# A nanobody against a PilZ domain-containing protein

The target, a PilZ domain-containing protein from Pseudoalteromonas: MANIEDRRAFLRLDMEKELITVSWFDTNERQFIRDVMCIDVSKGGFKISIEREIAVNTEVKVQFKSHLKQSKIYVAKVLRAIKQDHGWYDIGLEFIK

The starting nanobody, numbered sequentially along the chain: QVQLQESGGGLVQAGGSLRLSCAASGSISNIYTVGWYRQAPGKQRELVAAIFRDGSTKYANSVKGRFTISRDNAANTVYLQMNSLKPEDTAVYYCNVWIIRPGRPAEEYWGQGTQVTVSS

Computed backbone of the complex, before any changes:
């Protein structure tokens, strides 16, 4: 049986799901910045849903708690971009820094 | 609510140097990125360089090794040091700022531009 510590850790992860800031340059070298929710998280990457396509192989800067001046910027690369029936895109990202 | 003031443009001979400045004022607490873009007559505006608040940078391939972006956080000013200038660098240079605040869409601001002219 899962113990109380495991249940509370899982619940805190759900409750600590927060907006993340993603920043990238499109193929015309125009910068975009969005606050998004992660919809799937793994050790090496994550998935987001966003209203705009991000091309595969695009480098994306990722920041948690971006309102804090000292928050770290991570770097990820787009592995896949899949348009969903509702018109938004599922973007799969792999951390590289 | 954010004002960007560019300076440092002008006329210079090929091989020379200029230093551009972009001073930000107003509601500037959460600057995420400061960038320099340029537009030559008849061409699209293109990225030259950007600096993020963590100090990381991005450069266009055409300027790598010649241009350096830097910032002075105490003065809320970003610089573009342009060395080994070529006539192809002739353009209007624009400062661009992205500001991020929690619970609000990211905000983008542009300066008015400063002319850089490089003569042969």
């Amino acid at each position: 049986m899962a113990n109380i510590e495991d249940r509370r850790a899982f619940l805190r992860l759900d409750m600590e799901k927060e907006l993340i800031t993603v920043s990238w340059f499109d193929t015309n070298e125009r910068q975009f910045i969005r606050d998004v929710m992660c919809i799937d998280v793994s050790k090496g990457g994550f998935k987001i849903s966003i209203e705009r396509e991000i091309a595969v192989n695009t480098e994306v800067k990722v920041q948690f708690k971006s309102h804090l001046k000292q928050s770290k910027i991570y770097v990820a690369k787009v592995l896949r971009a899949i348009k969903q029936d509702h018109g938004w895109y599922d973007i799969g990202l792999e951390f590289i820094k | 609510q954010v004002q960007l003031q560019e300076s440092g443009g002008g006329l210079v001979q090929a091989g020379g140097s200029l230093r551009l400045s972009c001073a930000a004022s107003g509601s500037i607490s959460n600057i995420y990125t400061v960038g320099w873009y340029r537009q030559a007559p008849g061409k699209q505006r293109e990225l030259v360089a950007a600096i993020f608040r963590d100090g990381s940078t991005k450069y266009a391939n055409s300027v790598k090794g010649r241009f350096t972006i830097s910032r002075d956080n105490a003065a809320n000013t970003v610089y573009l040091q342009m060395n080994s200038l070529k006539p192809e660098d002739t353009a209007v240079y624009y400062c661009n700022v992205w500001i991020i605040r929690p619970g609000r869409p990211a905000e983008e601001y542009w300066g008015q531009g400063t002319q850089v002219t490089v003569s042969s």

None of these binders has been made or assayed; all structures and binding effects are computed.

## 1. Position 58

With aspartate in place of Lys58, the mutant is predicted to bind far more weakly than the starting design, our first reference. This CDR2 lysine lies against the target's Phe25 and forms a salt bridge with Glu29. The mutant has no reliable pose, but a short acidic side chain would plausibly lose the packing and repel the glutamate.

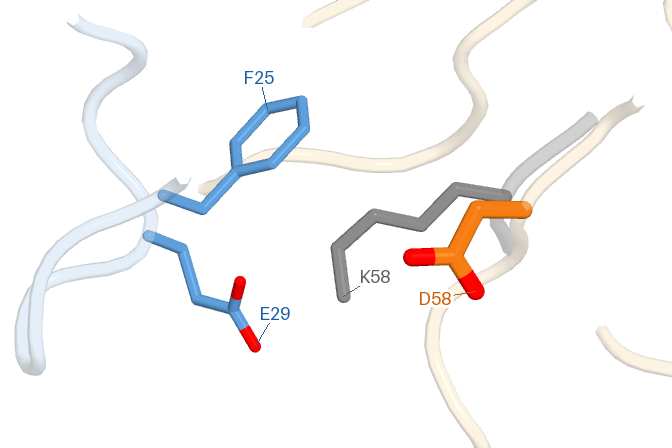
Aspartate (orange) in place of Lys58 (gray), laid onto the reference pose beside target Phe25 and Glu29 (blue). Dashes in these pictures mark polar contacts in a single prediction; the text follows the consensus of the predictions, so the two can differ.

## 2. Position 53

Per the model, glutamine in place of Arg53 probably leaves recognition intact. The CDR2 arginine touches the target's Ser66 and hydrogen-bonds to its backbone, whereas glutamine bonds to Gln63. One polar contact seems to offset the other, and the reference stays.

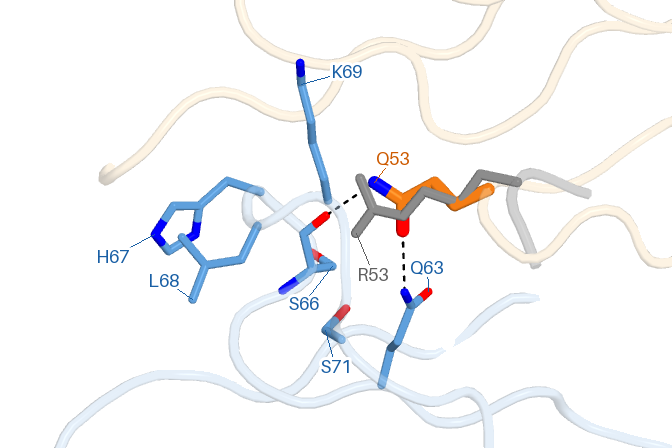
Glutamine in place of Arg53, near target Gln63 and Ser66.

## 3. Position 33

The expected effect of isoleucine in place of Thr33 is much weaker binding. In CDR1, threonine rests against the target's Gln31 and hydrogen-bonds to it. Isoleucine keeps the branched shape but adds bulk and lacks the hydroxyl; either could explain why it finds no dependable pose.

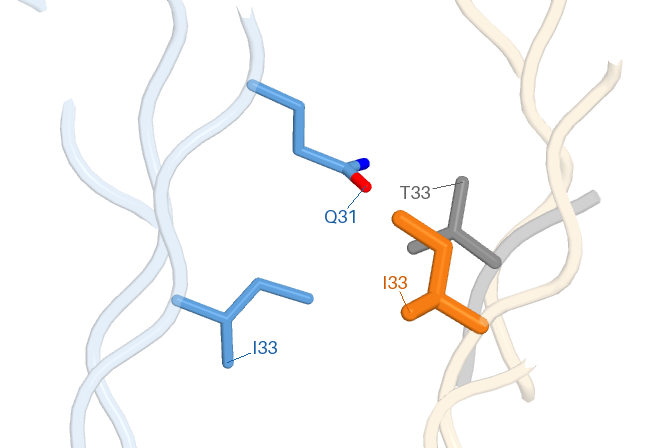
Isoleucine in place of Thr33, near target Gln31 and Ile33.

## 4. Position 52

Predicted engagement of the target wanes with leucine in place of Phe52. The CDR2 ring lies against the target's Phe25 and Lys61. The mutant's placement is uncertain, but leucine presumably offers less flat surface to an aromatic neighbour and a long lysine chain.

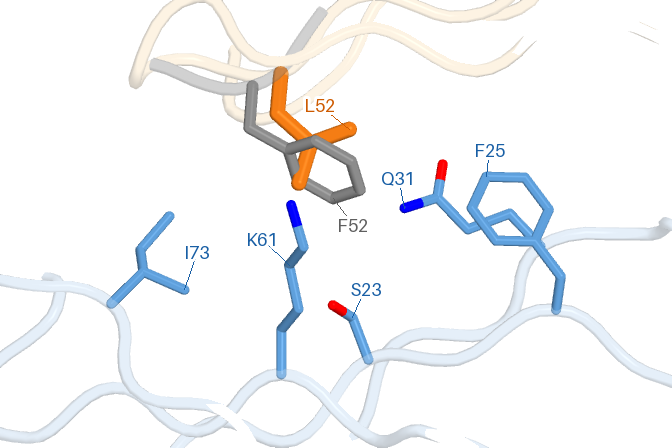
Leucine in place of Phe52, near target Phe25 and Lys61.

## 5. Position 53

With phenylalanine in place of Arg53, mutant and reference are predicted to bind about equally. The bond to the target's Ser66 backbone gives way to ring contacts with Gln63, Ser71 and Ile73, while binder Ile100 reaches target Thr21. Packing apparently compensates for the lost bond, and arginine is retained.

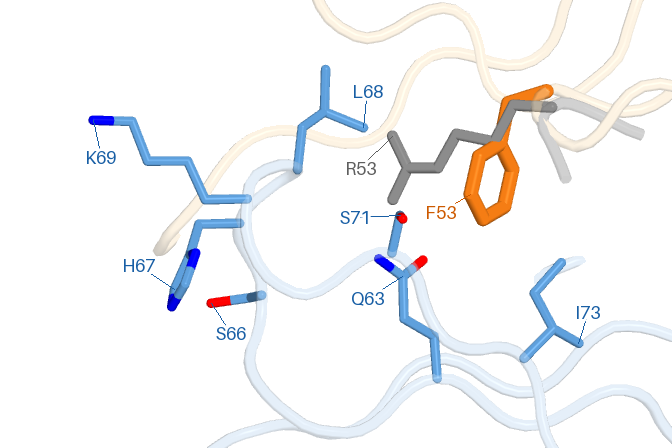
Phenylalanine in place of Arg53, near target Gln63, Ser66, Ser71 and Ile73.

## 6. Position 102

Per the model, phenylalanine in place of Pro102 probably enhances recognition. Both residues meet the target's His67 from CDR3, but an aromatic ring may suit the imidazole better. Binder Asn30 also gains hydrogen bonds to the backbone of target Ser66 and His67, so the benefit may be partly indirect. This mutant becomes the reference.

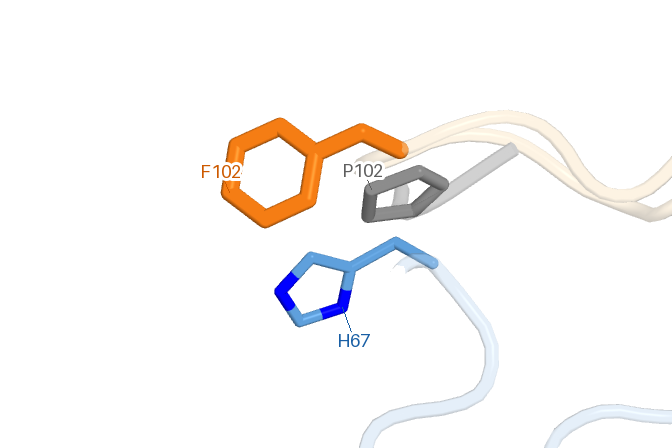
Phenylalanine in place of Pro102, beside target His67.

## 7. Position 33

Arginine in place of Thr33 is expected to weaken binding greatly, and it yields no credible pose. Although arginine can donate hydrogen bonds, it is probably too long to reproduce threonine's close contact with the target's Gln31.

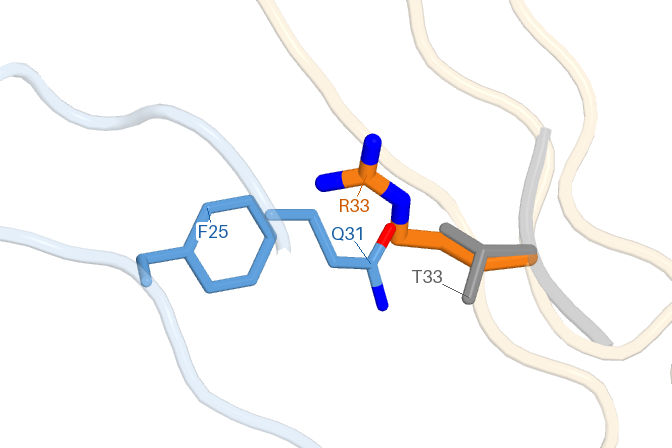
Arginine in place of Thr33, laid onto the reference pose near target Phe25 and Gln31.

## 8. Positions 32, 33 and 102

With isoleucine in place of Tyr32 and leucine in place of both Thr33 and Phe102, predicted engagement falls sharply. In the reference, the CDR1 tyrosine spans the target's Ser23, Ile33, Gln63 and Ile73, threonine bonds to Gln31, and phenylalanine meets His67. The mutant gives up two rings and a hydrogen-bonding hydroxyl at position 33, and it has no trustworthy pose. No single change can be blamed.

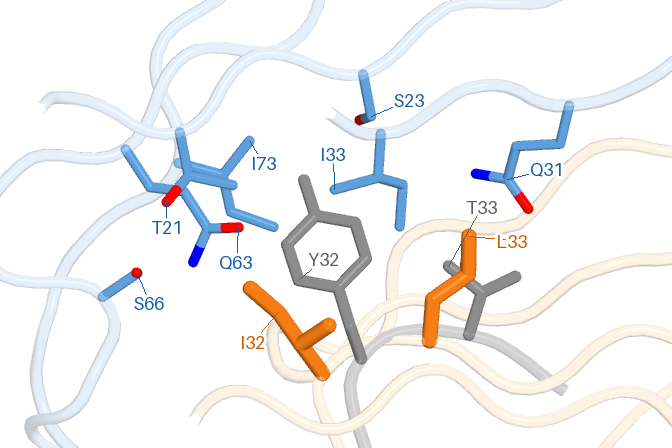
Isoleucine in place of Tyr32 and leucine in place of Thr33, near target Ser23, Gln31, Ile33 and Gln63.

## 9. Position 32

With phenylalanine in place of Tyr32, the mutant is predicted to bind more tightly than the reference. The ring keeps tyrosine's partners and adds the target's Lys61, although binder Arg53 loses a bond to the backbone of target Leu68. Dropping the hydroxyl may let the ring settle more closely against these strands. The change is carried forward.

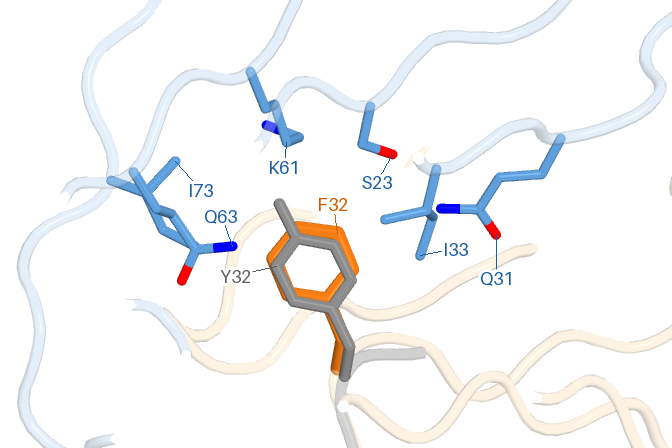
Phenylalanine in place of Tyr32, among target Ser23, Ile33, Lys61, Gln63 and Ile73.

## 10. Position 53

Per the model, leucine in place of Arg53 probably impairs recognition severely. In this reference, arginine hydrogen-bonds to the target's Gln63 and Ser71 and to the backbone of Ser66 and Lys69. Leucine only grazes Gln63, Gln70 and Ile73. Binder Asn30 also loses its bonds to the target backbone, and Phe32 leaves target Lys61. Unlike glutamine or phenylalanine earlier, leucine seems to offer little in exchange here.

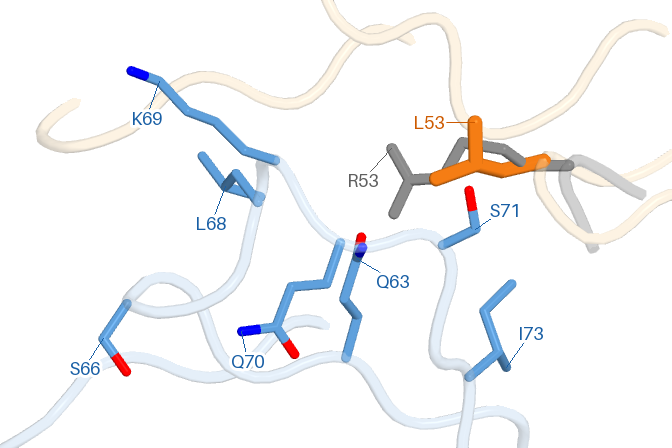
Leucine in place of Arg53, near target Gln63, Ser66, Lys69 and Ser71.

## 11. Position 33

The expected effect of proline in place of Thr33 is far weaker binding. Proline cannot supply threonine's side-chain bond to the target's Gln31 and may distort the backbone beside binder Phe32. Without a reliable pose, both explanations remain conjecture.

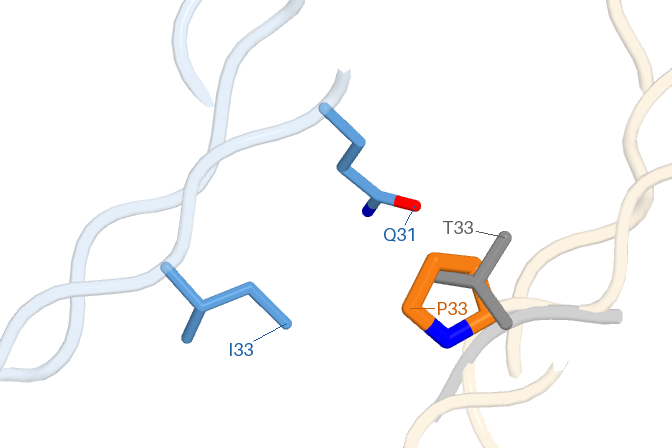
Proline in place of Thr33, laid onto the reference pose near target Gln31 and Ile33.

## 12. Positions 53, 100 and 102

With leucine in place of Arg53, asparagine in place of Ile100 and glutamine in place of Phe102, predicted engagement intensifies. The binder shifts on the target. Where isoleucine touched Ser66, the CDR3 asparagine hydrogen-bonds to the target's Thr21, Gln63 and Lys65 and rests against Leu68. Leucine trades arginine's bonds for packing with target Ser71 and Ile73, while glutamine leaves His67 and only skims nearby residues.

Binder Phe32 gains target Thr21 and Val22. Binder Asn30 exchanges its bonds to the target backbone for contact with Leu68, and Thr33 loses its bond to Gln31. Since leucine alone fares badly, its effect evidently depends on the accompanying changes. Asparagine's network is a plausible contributor, but the gain belongs to the combination, which becomes the reference.

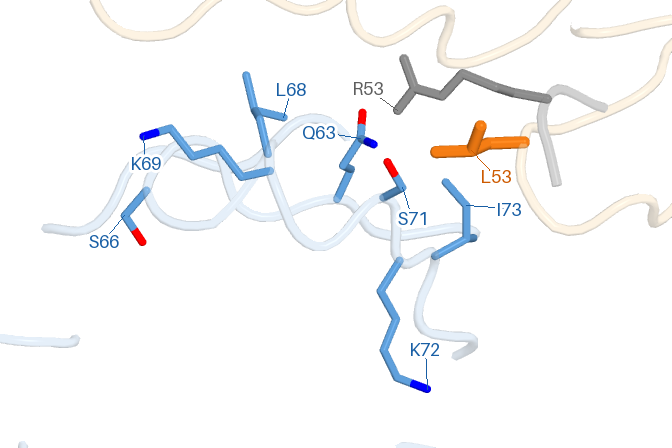
Leucine in place of Arg53 in the triple mutant, near target Ser71 and Ile73.

## 13. Positions 32, 102 and 105

With leucine in place of Phe32, proline in place of Gln102 and phenylalanine in place of Pro105, the mutant is predicted to bind far more weakly than the reference. The pose moves, and leucine meets only the target's Ile33 and Ser66, abandoning the ring's broad footprint. Pro102 makes no lasting contact, while Phe105 reaches target Leu19 and Asp35. Binder Thr33 regains its bond to target Gln31, but Tyr37 loses its own. This mutant alone cannot separate the causes.

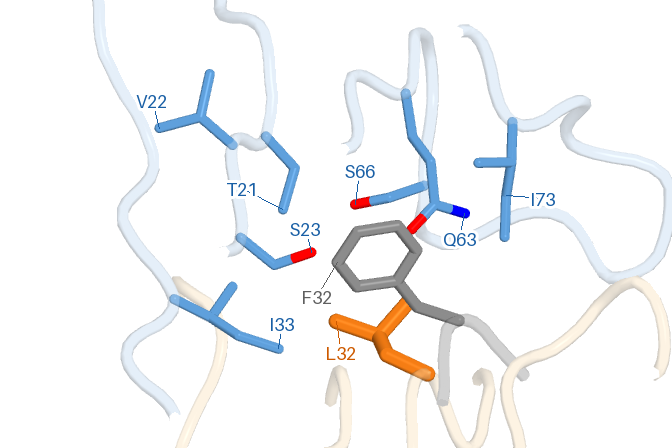
Leucine in place of Phe32 in the triple mutant, near target Thr21, Ser23, Ile33 and Ser66.

## 14. Position 105

Per the model, phenylalanine in place of Pro105 probably leaves recognition intact. The CDR3 proline just brushes the target's Asp35 and Lys65, whereas the ring packs against Leu19 and Asp35. The contacts do not explain why this added surface brings no gain. Proline stays.

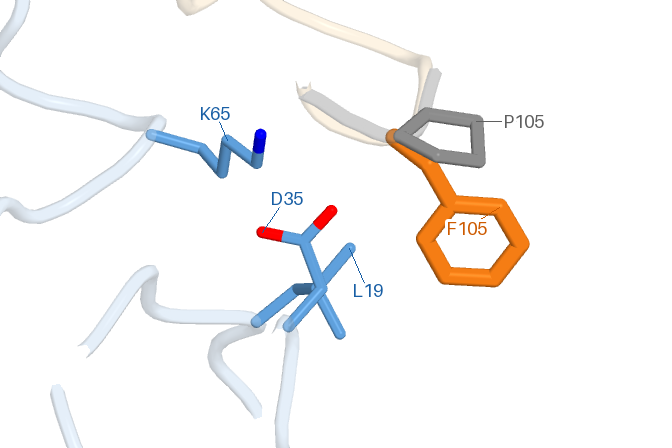
Phenylalanine in place of Pro105, near target Leu19, Asp35 and Lys65.

## 15. Position 32

Leucine in place of Phe32, on its own, is expected to weaken binding greatly. Contacts with the target's Thr21, Val22, Ser23, Lys61, Gln63 and Ile73 give way to Ile33 and Ser66. As the pose shifts, binder Tyr37 loses its bond to target Gln31, and Phe52 leaves target Ser23. The ring appears to seat the whole interface, and its loss could alone account for mutant 13.

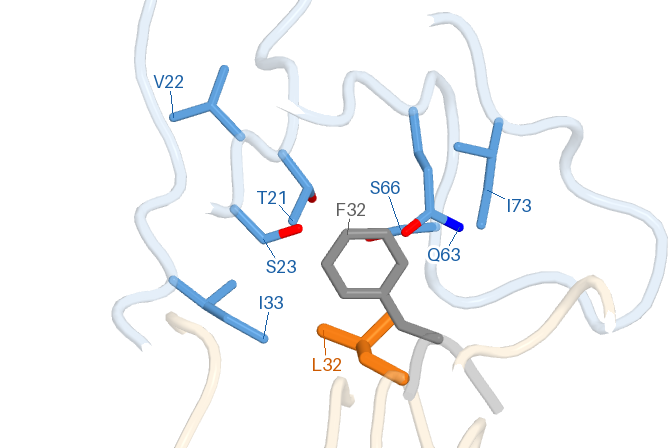
Leucine in place of Phe32, near target Thr21, Val22, Ser23, Ile33 and Ser66.

## 16. Position 33

Predicted engagement wanes with alanine in place of Thr33. Both residues make only glancing contact with the target's Gln31 and Ile33, yet the neighbouring binder Phe32 loses target Val22 and Lys61. With its bond to Gln31 already gone, threonine may matter here by positioning that ring.

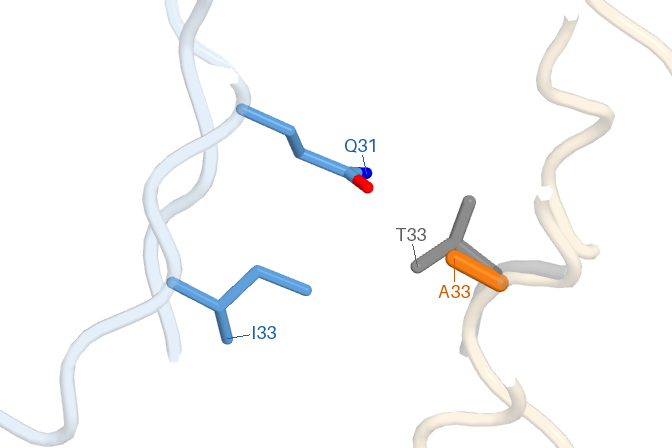
Alanine in place of Thr33, near target Gln31 and Ile33.

## 17. Position 100

With aspartate in place of Asn100, the mutant is predicted to bind much more weakly than the reference. Aspartate keeps the hydrogen bond to the target's Thr21 and forms a salt bridge with Lys65, but it loses the bond to Gln63 and sits close to Asp35. Repulsion from that acid and loss of the amide donor probably outweigh the new ion pair.

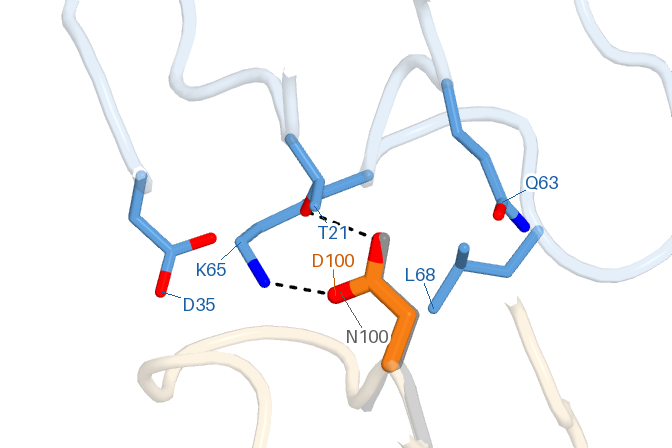
Aspartate in place of Asn100, among target Thr21, Asp35, Gln63, Lys65 and Leu68.

## 18. Position 104

Per the model, lysine in place of Arg104 probably leaves recognition unchanged. This CDR3 position bonds to the target's Lys65 through its own backbone, which may explain the tolerance. Binder Arg101 loses a similar bond without evident cost. The reference stands.

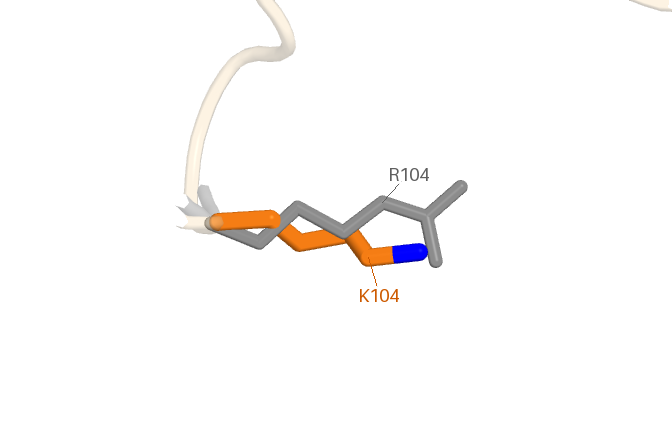
Lysine in place of Arg104, with no target residue close enough to be drawn.

## What the target favors

The best design overall is mutant 12: QVQLQESGGGLVQAGGSLRLSCAASGSISNIFTVGWYRQAPGKQRELVAAIFLDGSTKYANSVKGRFTISRDNAANTVYLQMNSLKPEDTAVYYCNVWINRQGRPAEEYWGQGTQVTVSS

It differs from the start at Phe32, Leu53, Asn100 and Gln102. It is predicted to bind far better, though its modelled interface is only moderately certain.

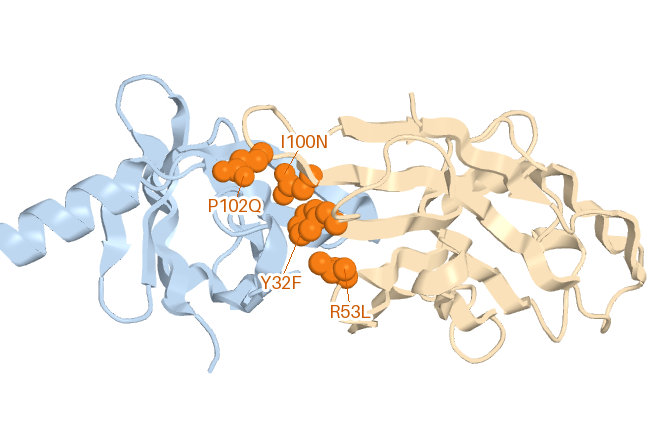
The final complex, with the target pale blue, the binder pale orange and the changed side chains as orange spheres.

The predictions favor aromatic rings at binder positions 32 and 52, with phenylalanine at 32 covering the target's strands around Ser23, Lys61 and Gln63, and Phe52 meeting Phe25. They favor threonine at 33, lysine at 58 beside target Phe25, and a neutral amide at 100 linking target Thr21, Gln63 and Lys65. In the framework, Tyr37 and Asn61 bond to target Gln31 and Glu29 respectively, though neither is varied here.

Leucine at 53 is favored only together with the changes at 100 and 102, while positions 104 and 105 tolerate the changes tried. The predictions argue against trading either key ring for leucine, replacing Thr33, or placing an acid at 58 or 100, near the target's own Glu29 and Asp35.